# A nanobody interface on a dTDP-sugar epimerase

The target is dTDP-4-keto-6-deoxy-D-glucose epimerase from a member of the Microgenomates group, and the binder is a nanobody whose residues are numbered sequentially along the chain shown.

Target sequence: MTMIMTQFYHPIPDLEIKNGIYKTKIDGLYFVSSQLHEDSRGFFAELCKIPSLNEILDKPFIIKQINHAHSQTYVVRGMHAESWRKLVAIVKGTAFCALVDIRPDSLTFKQVEIFNLGPQALYGCLFVPIGVANSIAVEKDEVEYLYFVDALYKDRNPKGDQAISLFDPDLQIPWPIEKEKMIISERDQKSVQLRDLYPEKF

Starting binder sequence: QVQLVESGGGLVQPRGSLRLSCAASGFISSIFLISWYRQAPGKEREMVSTIYYFIGITNYSDSVKGRFTISRDNAKNTVYLHMNSLKPEDTAVYYCNAFVGRSQPWGQGTQVTVSS

This is the structural model for those sequences.
Amino acid sequence: MTMIMTQFYHPIPDLEIKNGIYKTKIDGLYFVSSQLHEDSRGFFAELCKIPSLNEILDKPFIIKQINHAHSQTYVVRGMHAESWRKLVAIVKGTAFCALVDIRPDSLTFKQVEIFNLGPQALYGCLFVPIGVANSIAVEKDEVEYLYFVDALYKDRNPKGDQAISLFDPDLQIPWPIEKEKMIISERDQKSVQLRDLYPEKF
Amino acid sequence: QVQLVESGGGLVQPRGSLRLSCAASGFISSIFLISWYRQAPGKEREMVSTIYYFIGITNYSDSVKGRFTISRDNAKNTVYLHMNSLKPEDTAVYYCNAFVGRSQPWGQGTQVTVSS
């Protein structure tokens, strides 16, 4: 039996493109480091300088909508590839975030990248291109999750949305929460396996 | 800014143990990750182990998993690499690195030599 070895993402210096923006193993998925400034009252953080991000993108990211999700302990959301690009931040708590490239023609198809994001973990944002499914899992405490998107909810095509099973046997995401404890929406329980979606790629 | 100083390197026999130290100073509250890297003669620098500075989650390369342990002493602002079951192929200069957002300072390195 081959053991699957999981490593959490960290921004190795050689991965830096410029200005605190880092490559991942998934093409077009970027980690954007945040600058944190502390004093006796708490902290102030520059989450992402949008002009710096736009220097590396083929098409400028123009924010059209800002969403906020609160997730209690044991909530797992995903894996969602939606028909908009996203800039994602965990602004309170720590989230286990698994992302998978589900673009069938991508050179990085089926690659998985796993982050521990938050102000006390790896603090920064993820730029998520269309066709990369994202997720969060809340092992402890609670999480405040912001995401900035480049379309209004009404203007996206919901038929372009894909949800991939959290338990896909080809992906084998090492969730930090026992399956029996997970709080998962009905939608996310009924998601498909990647192999069923693109059988020609297996 | 953040400065890192490694110590604890030396000569050790095979199957021996060593503990490396990475002492951090300066703006400690800005450290998110501490990592150990190593570079053997004629080889590229490689990641050995990483710790999430505040929450203590750890990563290890395949070549050291089960033999090395990374840990943090909060009172001393020091990260340790506990190296057990040492092999001649562990011979390298070991470097400490910190991820502090926009920069990644390095320490000066400490030599570990495992006799054959």
């Amino acid at each position: 039996m081959t053991m699957i070895m999981t490593q959490f993402y960290h921004p190795i210096p050689d991965l830096e493109i410029k200005n605190g923006i880092y490559k991942t193993k998934i093409d077009g998925l970027y980690f954007v480091s945040s600058q944190l400034h502390e004093d006796s009252r708490g902290f102030f953080a520059e989450l992402c300088k949008i002009p710096s991000l736009n220097e590396i993108l083929d098409k400028p990211f123009i924010i059209k909508q800002i969403n906020h999700a609160h997730s209690q302990t044991y909530v797992v959301r995903g894996m969602h590839a939606e028909s908009w690009r996203k800039l994602v931040a965990i602004v309170k708590g720590t989230a286990f975030c698994a992302l998978v490239d589900i673009r069938p023609d991508s050179l990085t198809f089926k690659q998985v990248e796993i982050f521990n994001l938050g102000p006390q973990a790896l603090y920064g944002c993820l730029f998520v291109p269309i066709g990369v499914a994202n997720s969060i899992a809340v092992e402890k405490d609670e999480v405040e999750y912001l995401y900035f998107v480049d379309a209004l909810y009404k203007d996206r095509n919901p038929k372009g949305d894909q949800a991939i099973s959290l338990f896909d046997p080809d992906l084998q995401i090492p969730w930090p929460i026992e399956k029996e404890k997970m709080i998962i929406s009905e939608r996310d329980q009924k998601s498909v396996q990647l192999r069923d979606l693109y059988p020609e790629k297996f | 800014q953040v400065q890192l100083v490694e110590s604890g390197g030396g000569l050790v026999q095979p199957r021996g143990s060593l503990r490396l130290s990475c002492a951090a100073s300066g703006f400690i509250s800005s450290i998110f990750l501490i990592s150990w890297y190593r570079q053997a003669p004629g080889k590229e620098r490689e990641m050995v182990s990483t710790i999430y500075y505040f929450i203590g989650i750890t990563n290890y390369s395949d070549s050291v998993k089960g033999r090395f342990t990374i840990s943090r002493d909060n009172a001393k602002n020091t990260v340790y690499l506990h190296m057990n079951s040492l092999k001649p192929e562990d011979t390298a200069v070991y470097y400490c690195n910190a991820f502090v957002g926009r920069s990644q300072p390095w320490g000066q390195g400490t030599q570990v030599t495992v006799s054959s």

The structures and outcomes that follow are all computed; each outcome is an expected change in binding, not one observed in an experiment.

## The CDR3 end and the neighbouring CDR1 loop

Trial 1 makes two changes to the starting design, F32K in CDR1 and Q104I in CDR3. The pair ranks worse, so the starting design remains the current lead. In the lead, the binder's F32 packs against the target's L36 and Y123; K32 instead hydrogen-bonds to the target backbone at P119. Q104 hydrogen-bonds to Y22 and to the backbone of P11 while resting on P13, and I104 keeps only the P13 contact. Isoleucine cannot make side-chain hydrogen bonds, which may account for part of the loss, though the two changes are not separated.

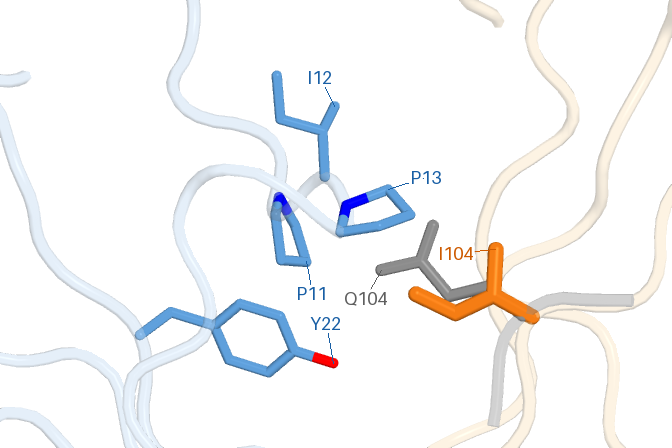
Close-up of Q104I, with the old side chain in gray, the new one in orange and the target's P11, I12, P13 and Y22 in blue. Each close-up shows one of several predicted models, with close polar atoms joined by dashes; the text follows the consensus of the predictions, so the two can differ.

Trial 2 makes T58A in CDR2 and Q104F in CDR3. Together they rank better, and the current lead now carries A58 and F104. Position 58 has only a slight contact with the target's F8, before and after. At 104 the hydrogen bonds disappear, but the phenylalanine packs across P11, I12, P13 and Y22. Elsewhere, F32 gains S34, Y52 gains F8 and a hydrogen bond to the backbone of N116, and F99 loses S33. A plausible reason is that a large aromatic ring suits this apolar, partly aromatic patch and makes up for the lost polar contacts.

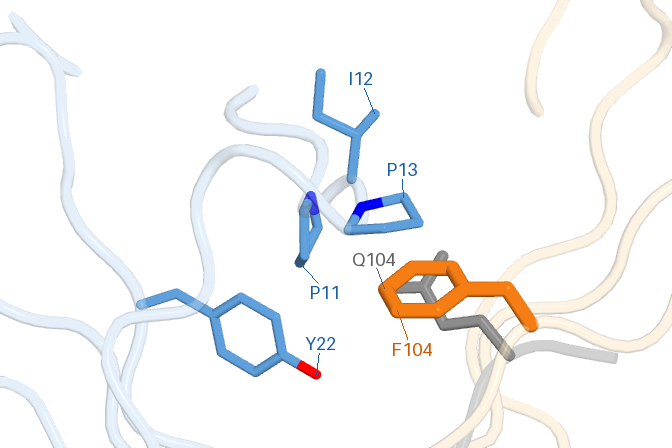
Close-up of Q104F beside the target's P11, I12, P13 and Y22.

Trial 3 makes S29N in CDR1, F54L in CDR2 and F99P in CDR3. The triple change ranks far worse and is dropped. In the current lead, S29 hydrogen-bonds to and packs on the target's E38, F54 lies against Q120, and F99 sits among P11, Y22, F31 and L122. The model does not settle on a reliable arrangement for the variant, so its new contacts cannot be read. Proline offers far less side chain than phenylalanine for that apolar cluster, a likely contributor, but the blame cannot be divided among the three.

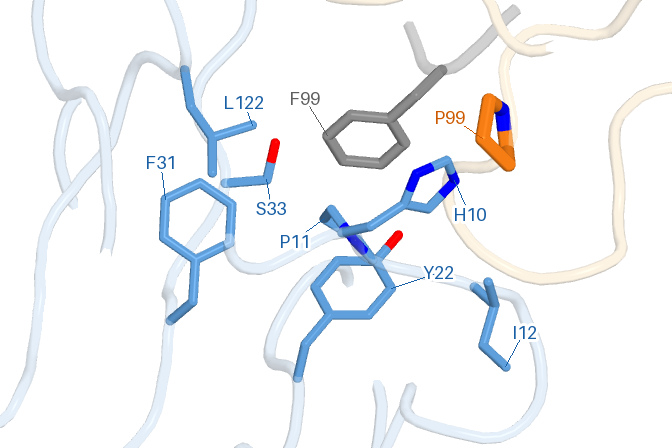
Close-up of F99P, laid onto the earlier design's pose, with the target's H10, P11, I12, Y22, F31, S33 and L122.

## CDR1 and CDR2 across the central face

Trial 4 makes F32Q in CDR1 with T50F and F54Y in CDR2. This set ranks better, and Q32, F50 and Y54 join the current lead. F32 had packed on the target's S34 and Y123; Q32 hydrogen-bonds to the backbone of Y123. T50 had touched and hydrogen-bonded to H10 alone, whereas F50 packs on T6, F8 and H10. Y54 stays against Q120, as F54 did. L33 gains L122 and M47 gains H10, while Y52 loses L122 and G101 loses a hydrogen bond from its own backbone to Y22. The broader aromatic surface at 50 probably helps, although no variant tests it alone.

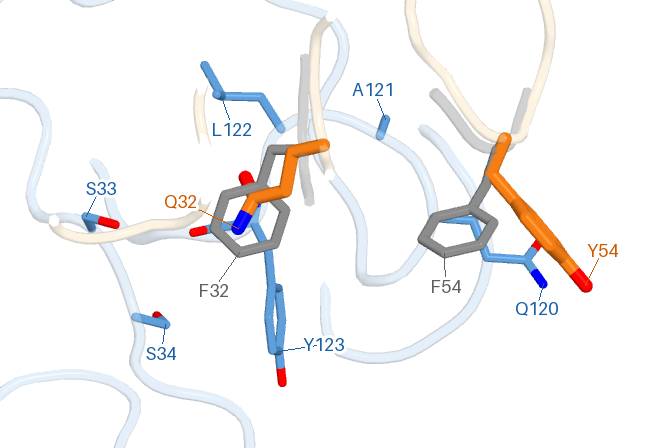
Close-up of F32Q and F54Y with the target's S33, S34, Q120, A121, L122 and Y123.

Trial 5 makes L33V in CDR1 and I57M in CDR2. The combination ranks far worse, and the current lead stands. L33 packs on the target's H10 and L122, but V33 reaches only H10, as might be expected of a shorter side chain. M57 keeps the contact with F8 and adds N116. Nearby, F50 loses T6, and N59 exchanges its packing on T6 and F8 for Q7 while gaining a hydrogen bond to the backbone of T6. Y52 also gains one, to the backbone of Y9. The new contacts evidently do not compensate.

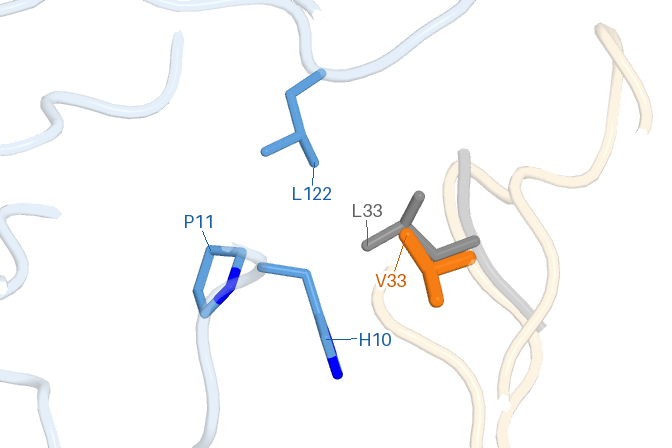
Close-up of L33V with the target's H10, P11 and L122.

Trial 6 makes L33K in CDR1 and N59H in CDR2. The two are predicted to be highly damaging together, and neither is kept. In the lead, L33 packs on H10 and L122 of the target, while N59 packs on T6 and F8 and hydrogen-bonds to the backbone of Q7 and F8. No dependable placement emerges for either replacement. A positive charge where leucine meets L122 is a reasonable suspect, but the histidine may share the cost.

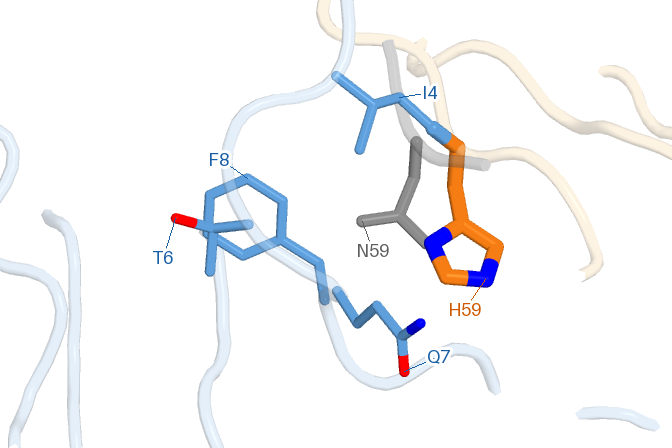
Close-up of N59H with the target's I4, T6, Q7 and F8.

Trial 7 makes F50T and I55T, both in CDR2. The pair ranks worse and is set aside. F50 covers the target's T6, F8 and H10; T50 retains H10 only. I55 packs on Q120, while T55 moves to A121 and hydrogen-bonds to N116. Y52 gains L122 and a hydrogen bond to the backbone of Y9, and I57 gains N116, but S35 loses its hydrogen bond to H10 and N59 its packing on T6. Threonine's smaller size at 50 likely matters, since two of three contacts go with the ring.

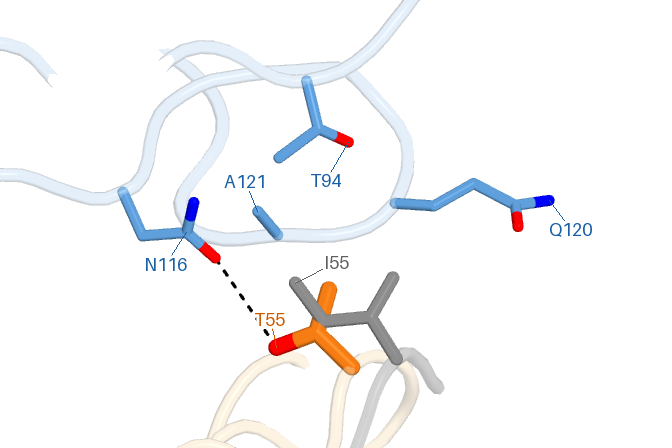
Close-up of I55T with the target's T94, N116, Q120 and A121.

Trial 8 makes L33V in CDR1 with I55T and I57M in CDR2. It ranks far worse, leaving the current lead unchanged. V33 again keeps H10 of the target but not L122, T55 again exchanges Q120 for A121 and a hydrogen bond to N116, and M57 still packs on F8. Both F50 and N59 lose T6, despite new hydrogen bonds from Y52 and N59 to the backbone of Y9 and T6, and new Y52 packing on L122. Shortening the apolar side chain at 33 may contribute, as in trial 5; adding I55T to that pair brings no visible rescue.

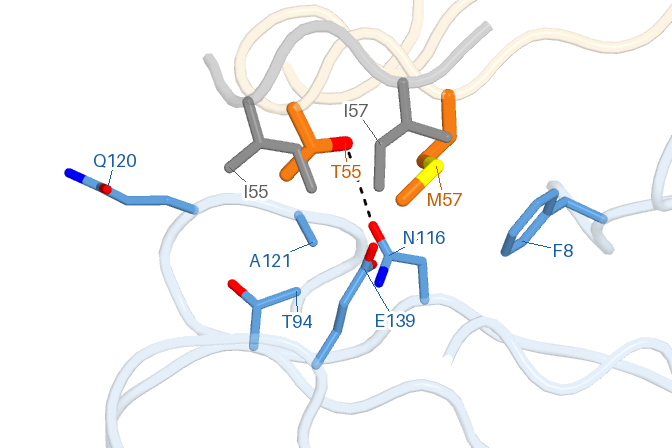
Close-up of I55T and I57M with the target's F8, T94, N116, Q120, A121 and E139.

## CDR2 against the target's N-terminal loop

Trial 9 makes F50I and N59Y in CDR2. These changes rank worse together, and F50 and N59 remain in the lead. I50 touches only H10 of the target, having lost T6 and F8. Y59 packs on T6 and Q7, but both of N59's hydrogen bonds to the backbone of Q7 and F8 are gone. L33 also loses L122, and S35 its hydrogen bond to H10. Isoleucine is smaller than phenylalanine and has no ring, which fits the reduced coverage at 50.

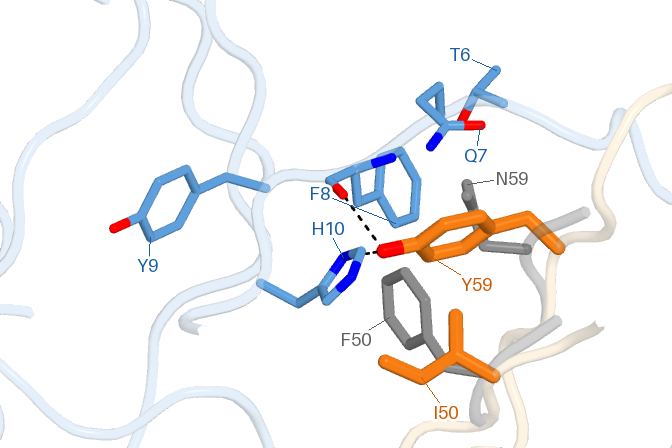
Close-up of N59Y and F50I with the target's T6, Q7, F8, Y9 and H10.

Trial 10 makes I55T and I57M in CDR2 with S103G in CDR3. The result ranks far worse and is not carried forward. T55 gives up Q120 of the target for a hydrogen bond to N116, M57 keeps F8, and position 103 makes no lasting contact either way. Y52 and N59 gain hydrogen bonds to the backbone of Y9 and T6, and Y52 gains L122, yet L33 loses L122 while F50 and N59 lose T6. These modest shifts do not clearly explain so large a drop.

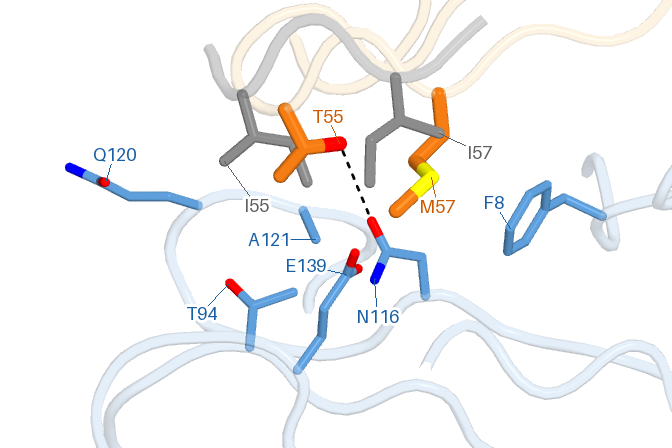
Close-up of I55T and I57M with the target's F8, T94, N116, Q120, A121 and E139.

Trial 11 makes Q32L in CDR1 and F99I in CDR3. Both are rejected, for the pair ranks far worse. Q32 hydrogen-bonds to the target backbone at Y123, and F99 packs on P11, F31 and L122; the variant yields no pose clear enough to show what replaces them. Leucine cannot supply the hydrogen bond and isoleucine lacks the aromatic ring, so either loss could matter.

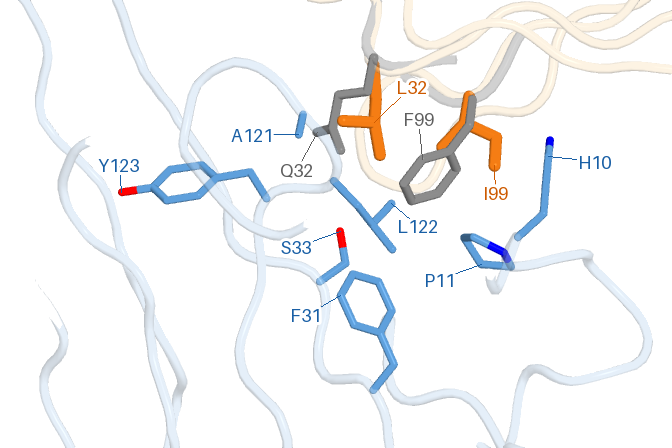
Close-up of F99I and Q32L, laid onto the earlier design's pose, with the target's H10, P11, F31, S33, A121, L122 and Y123.

Trial 12 makes Q32Y in CDR1 with F50T and I55T in CDR2. The trio ranks far worse, and the lead keeps all three original residues. Y32 actually gains contacts, packing on the target's S34, L122 and Y123 and hydrogen-bonding to the backbone of S34. T50 and T55 behave as in trial 7, where the same two changes without Q32Y rank worse by a smaller margin. The comparison suggests that Q32Y adds a penalty of its own here, which its contacts do not explain.

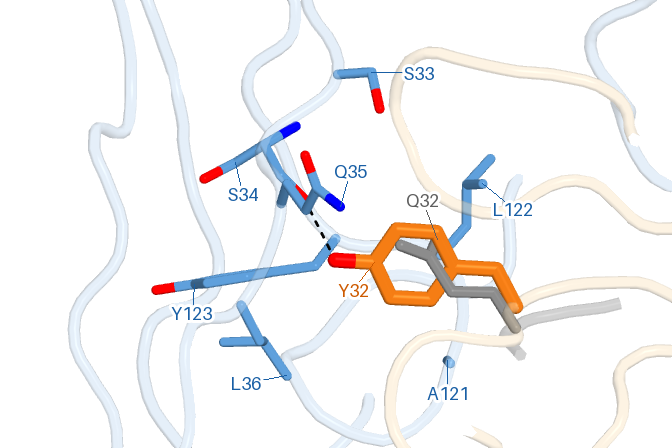
Close-up of Q32Y with the target's S33, S34, Q35, L36, A121, L122 and Y123.

Trial 13 makes F50T and I57T in CDR2. This pair also ranks worse, so the current lead holds. T50 keeps only H10 of the target, while T57 still packs on F8. Y52 gains L122 and a hydrogen bond to the backbone of Y9, and I55 gains N116; against that, S35 and M47 lose contact with H10, and N59 loses T6. The smaller side chain at 50 again seems a likely cause, though I57T is not cleared.

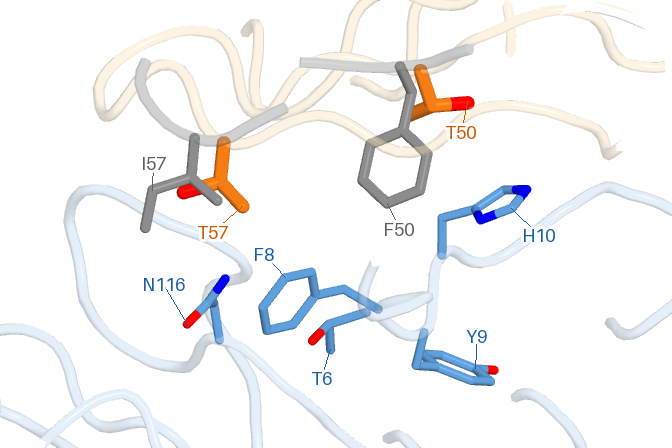
Close-up of F50T and I57T with the target's T6, F8, Y9, H10 and N116.

## CDR1, CDR2 and CDR3 around the apolar cluster

Trial 14 makes Q32I in CDR1 and F50S in CDR2. Together they rank far worse and are discarded. I32 loses the hydrogen bond to the target backbone at Y123 and only grazes A121 and L122. S50 retains a faint contact with H10, where F50 also covered T6 and F8. Y52 gains L122, but L33 loses it, and Y54 loses Q120. Serine is small and polar, a poor substitute for a large ring, which probably weighs on the result.

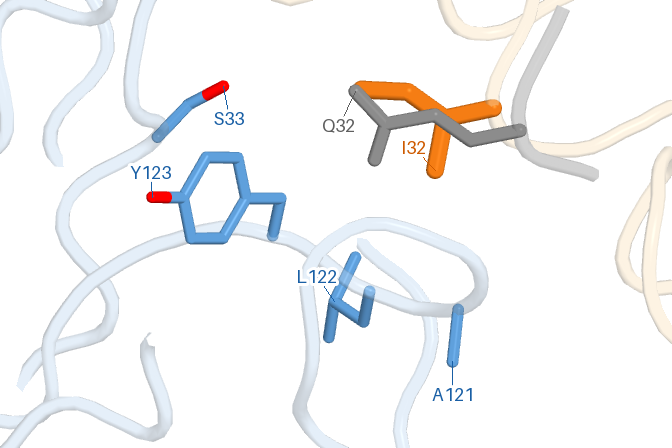
Close-up of Q32I with the target's S33, A121, L122 and Y123.

Trial 15 makes N59H in CDR2 and F99H in CDR3. The double change is predicted to be severely damaging, and the lead is unaltered. H59 packs on Q7 of the target and keeps a hydrogen bond to the backbone of F8, but loses the one at Q7. H99 holds P11 and hydrogen-bonds to S33, while F31 and L122 are lost. L33, M47 and F50 lose L122, H10 and T6 respectively. Histidine is more polar than phenylalanine, which may suit this apolar cluster less well.

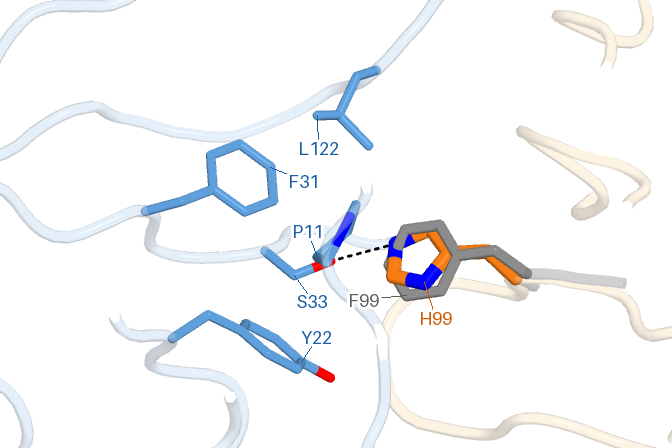
Close-up of F99H with the target's P11, Y22, F31, S33 and L122.

Trial 16 makes L33I in CDR1 with F50T and I55T in CDR2. It ranks worse, and none of the three is adopted. I33 keeps H10 of the target but loses L122; T50 and T55 repeat their contacts from trial 7, as do the shifts at Y52, I57, S35 and N59. The drop is of the same broad size as in trial 7, so L33I shows no clear extra cost. The reduced apolar surface at 50 remains a sensible partial explanation.

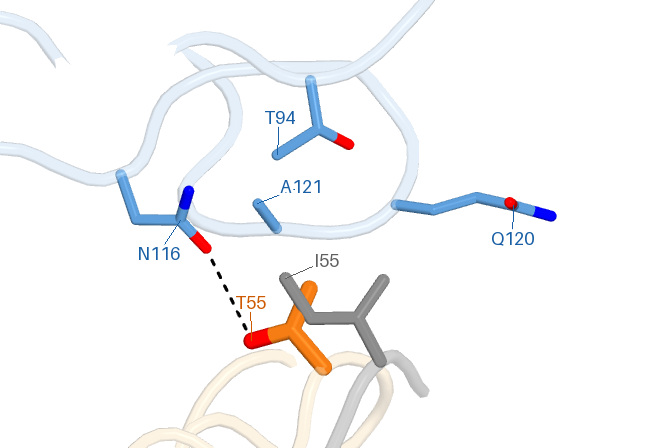
Close-up of I55T with the target's T94, N116, Q120 and A121.

Trial 17 makes N59D in CDR2 and F104Q in CDR3. The pair ranks better, and D59 and Q104 enter the lead. D59 keeps N59's packing on T6 and F8 of the target and its hydrogen bonds to the backbone of Q7 and F8, and adds packing on Q7. Q104 gives up packing on I12 but regains hydrogen bonds to Y22 and the backbone of P11, still resting on P13. M47 gains I12, and Y54 loses Q120. Restored polar contacts at 104 may help, but the share owed to each change is unknown.

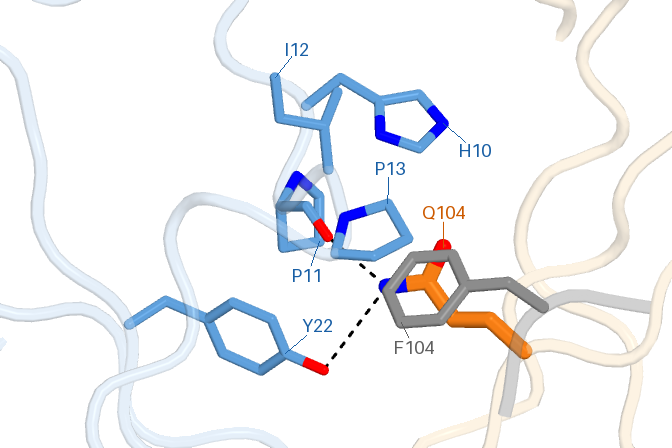
Close-up of F104Q with the target's H10, P11, I12, P13 and Y22.

The design from trial 17 is the overall best and is predicted to rank far better than the start. It differs at five positions, F32Q, T50F, F54Y, T58A and N59D, with position 104 back to its original glutamine.

Final binder sequence: QVQLVESGGGLVQPRGSLRLSCAASGFISSIQLISWYRQAPGKEREMVSFIYYYIGIADYSDSVKGRFTISRDNAKNTVYLHMNSLKPEDTAVYYCNAFVGRSQPWGQGTQVTVSS

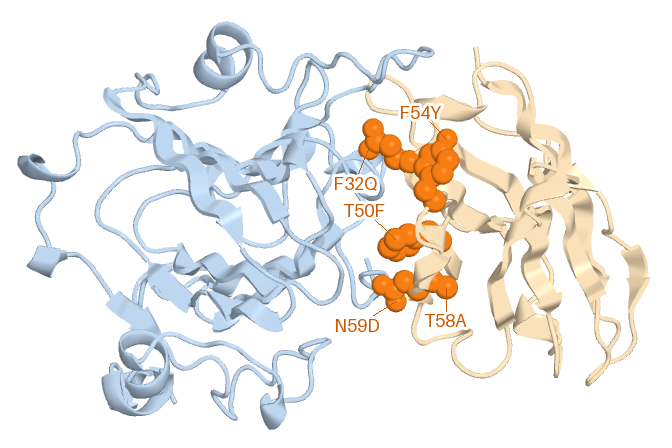
The whole final complex, with the target in pale blue, the binder in pale orange and the side chains that differ from the start as orange spheres.

## What this target wants from a binder

The predictions favor large apolar side chains at the centre. F99 serves the cluster of P11, Y22, F31, S33 and L122, and every trial replacing it, with proline, isoleucine or histidine, ranks far worse, though always with other changes. F50 covers T6, F8 and H10; threonine, isoleucine and serine all appear only in losing combinations. L33 bridges H10 and L122, a reach that valine and isoleucine lose, and lysine is best avoided.

The rim favors polar side chains that reach the target's backbone. At 59, asparagine and aspartate both work, whereas histidine and tyrosine occur only in losing sets. At 32, neutral glutamine is the choice carried forward; lysine, leucine and isoleucine fare badly in company, and tyrosine has the clearest evidence against it. Position 104 accepts glutamine or phenylalanine in different settings, but isoleucine offers neither the hydrogen bonds nor the broad packing.

Isoleucine remains the safer option at 55 and 57, since threonine at either and methionine at 57 never appear in an improved design, even where they add contacts. An aromatic residue at 54 is compatible with the best designs. The broader caution is that a new hydrogen bond or extra contact does not guarantee a better prediction, especially when the packing around H10 and L122 is disturbed. Because almost all these changes were tried in groups, testing them singly would be the natural way to firm up each preference.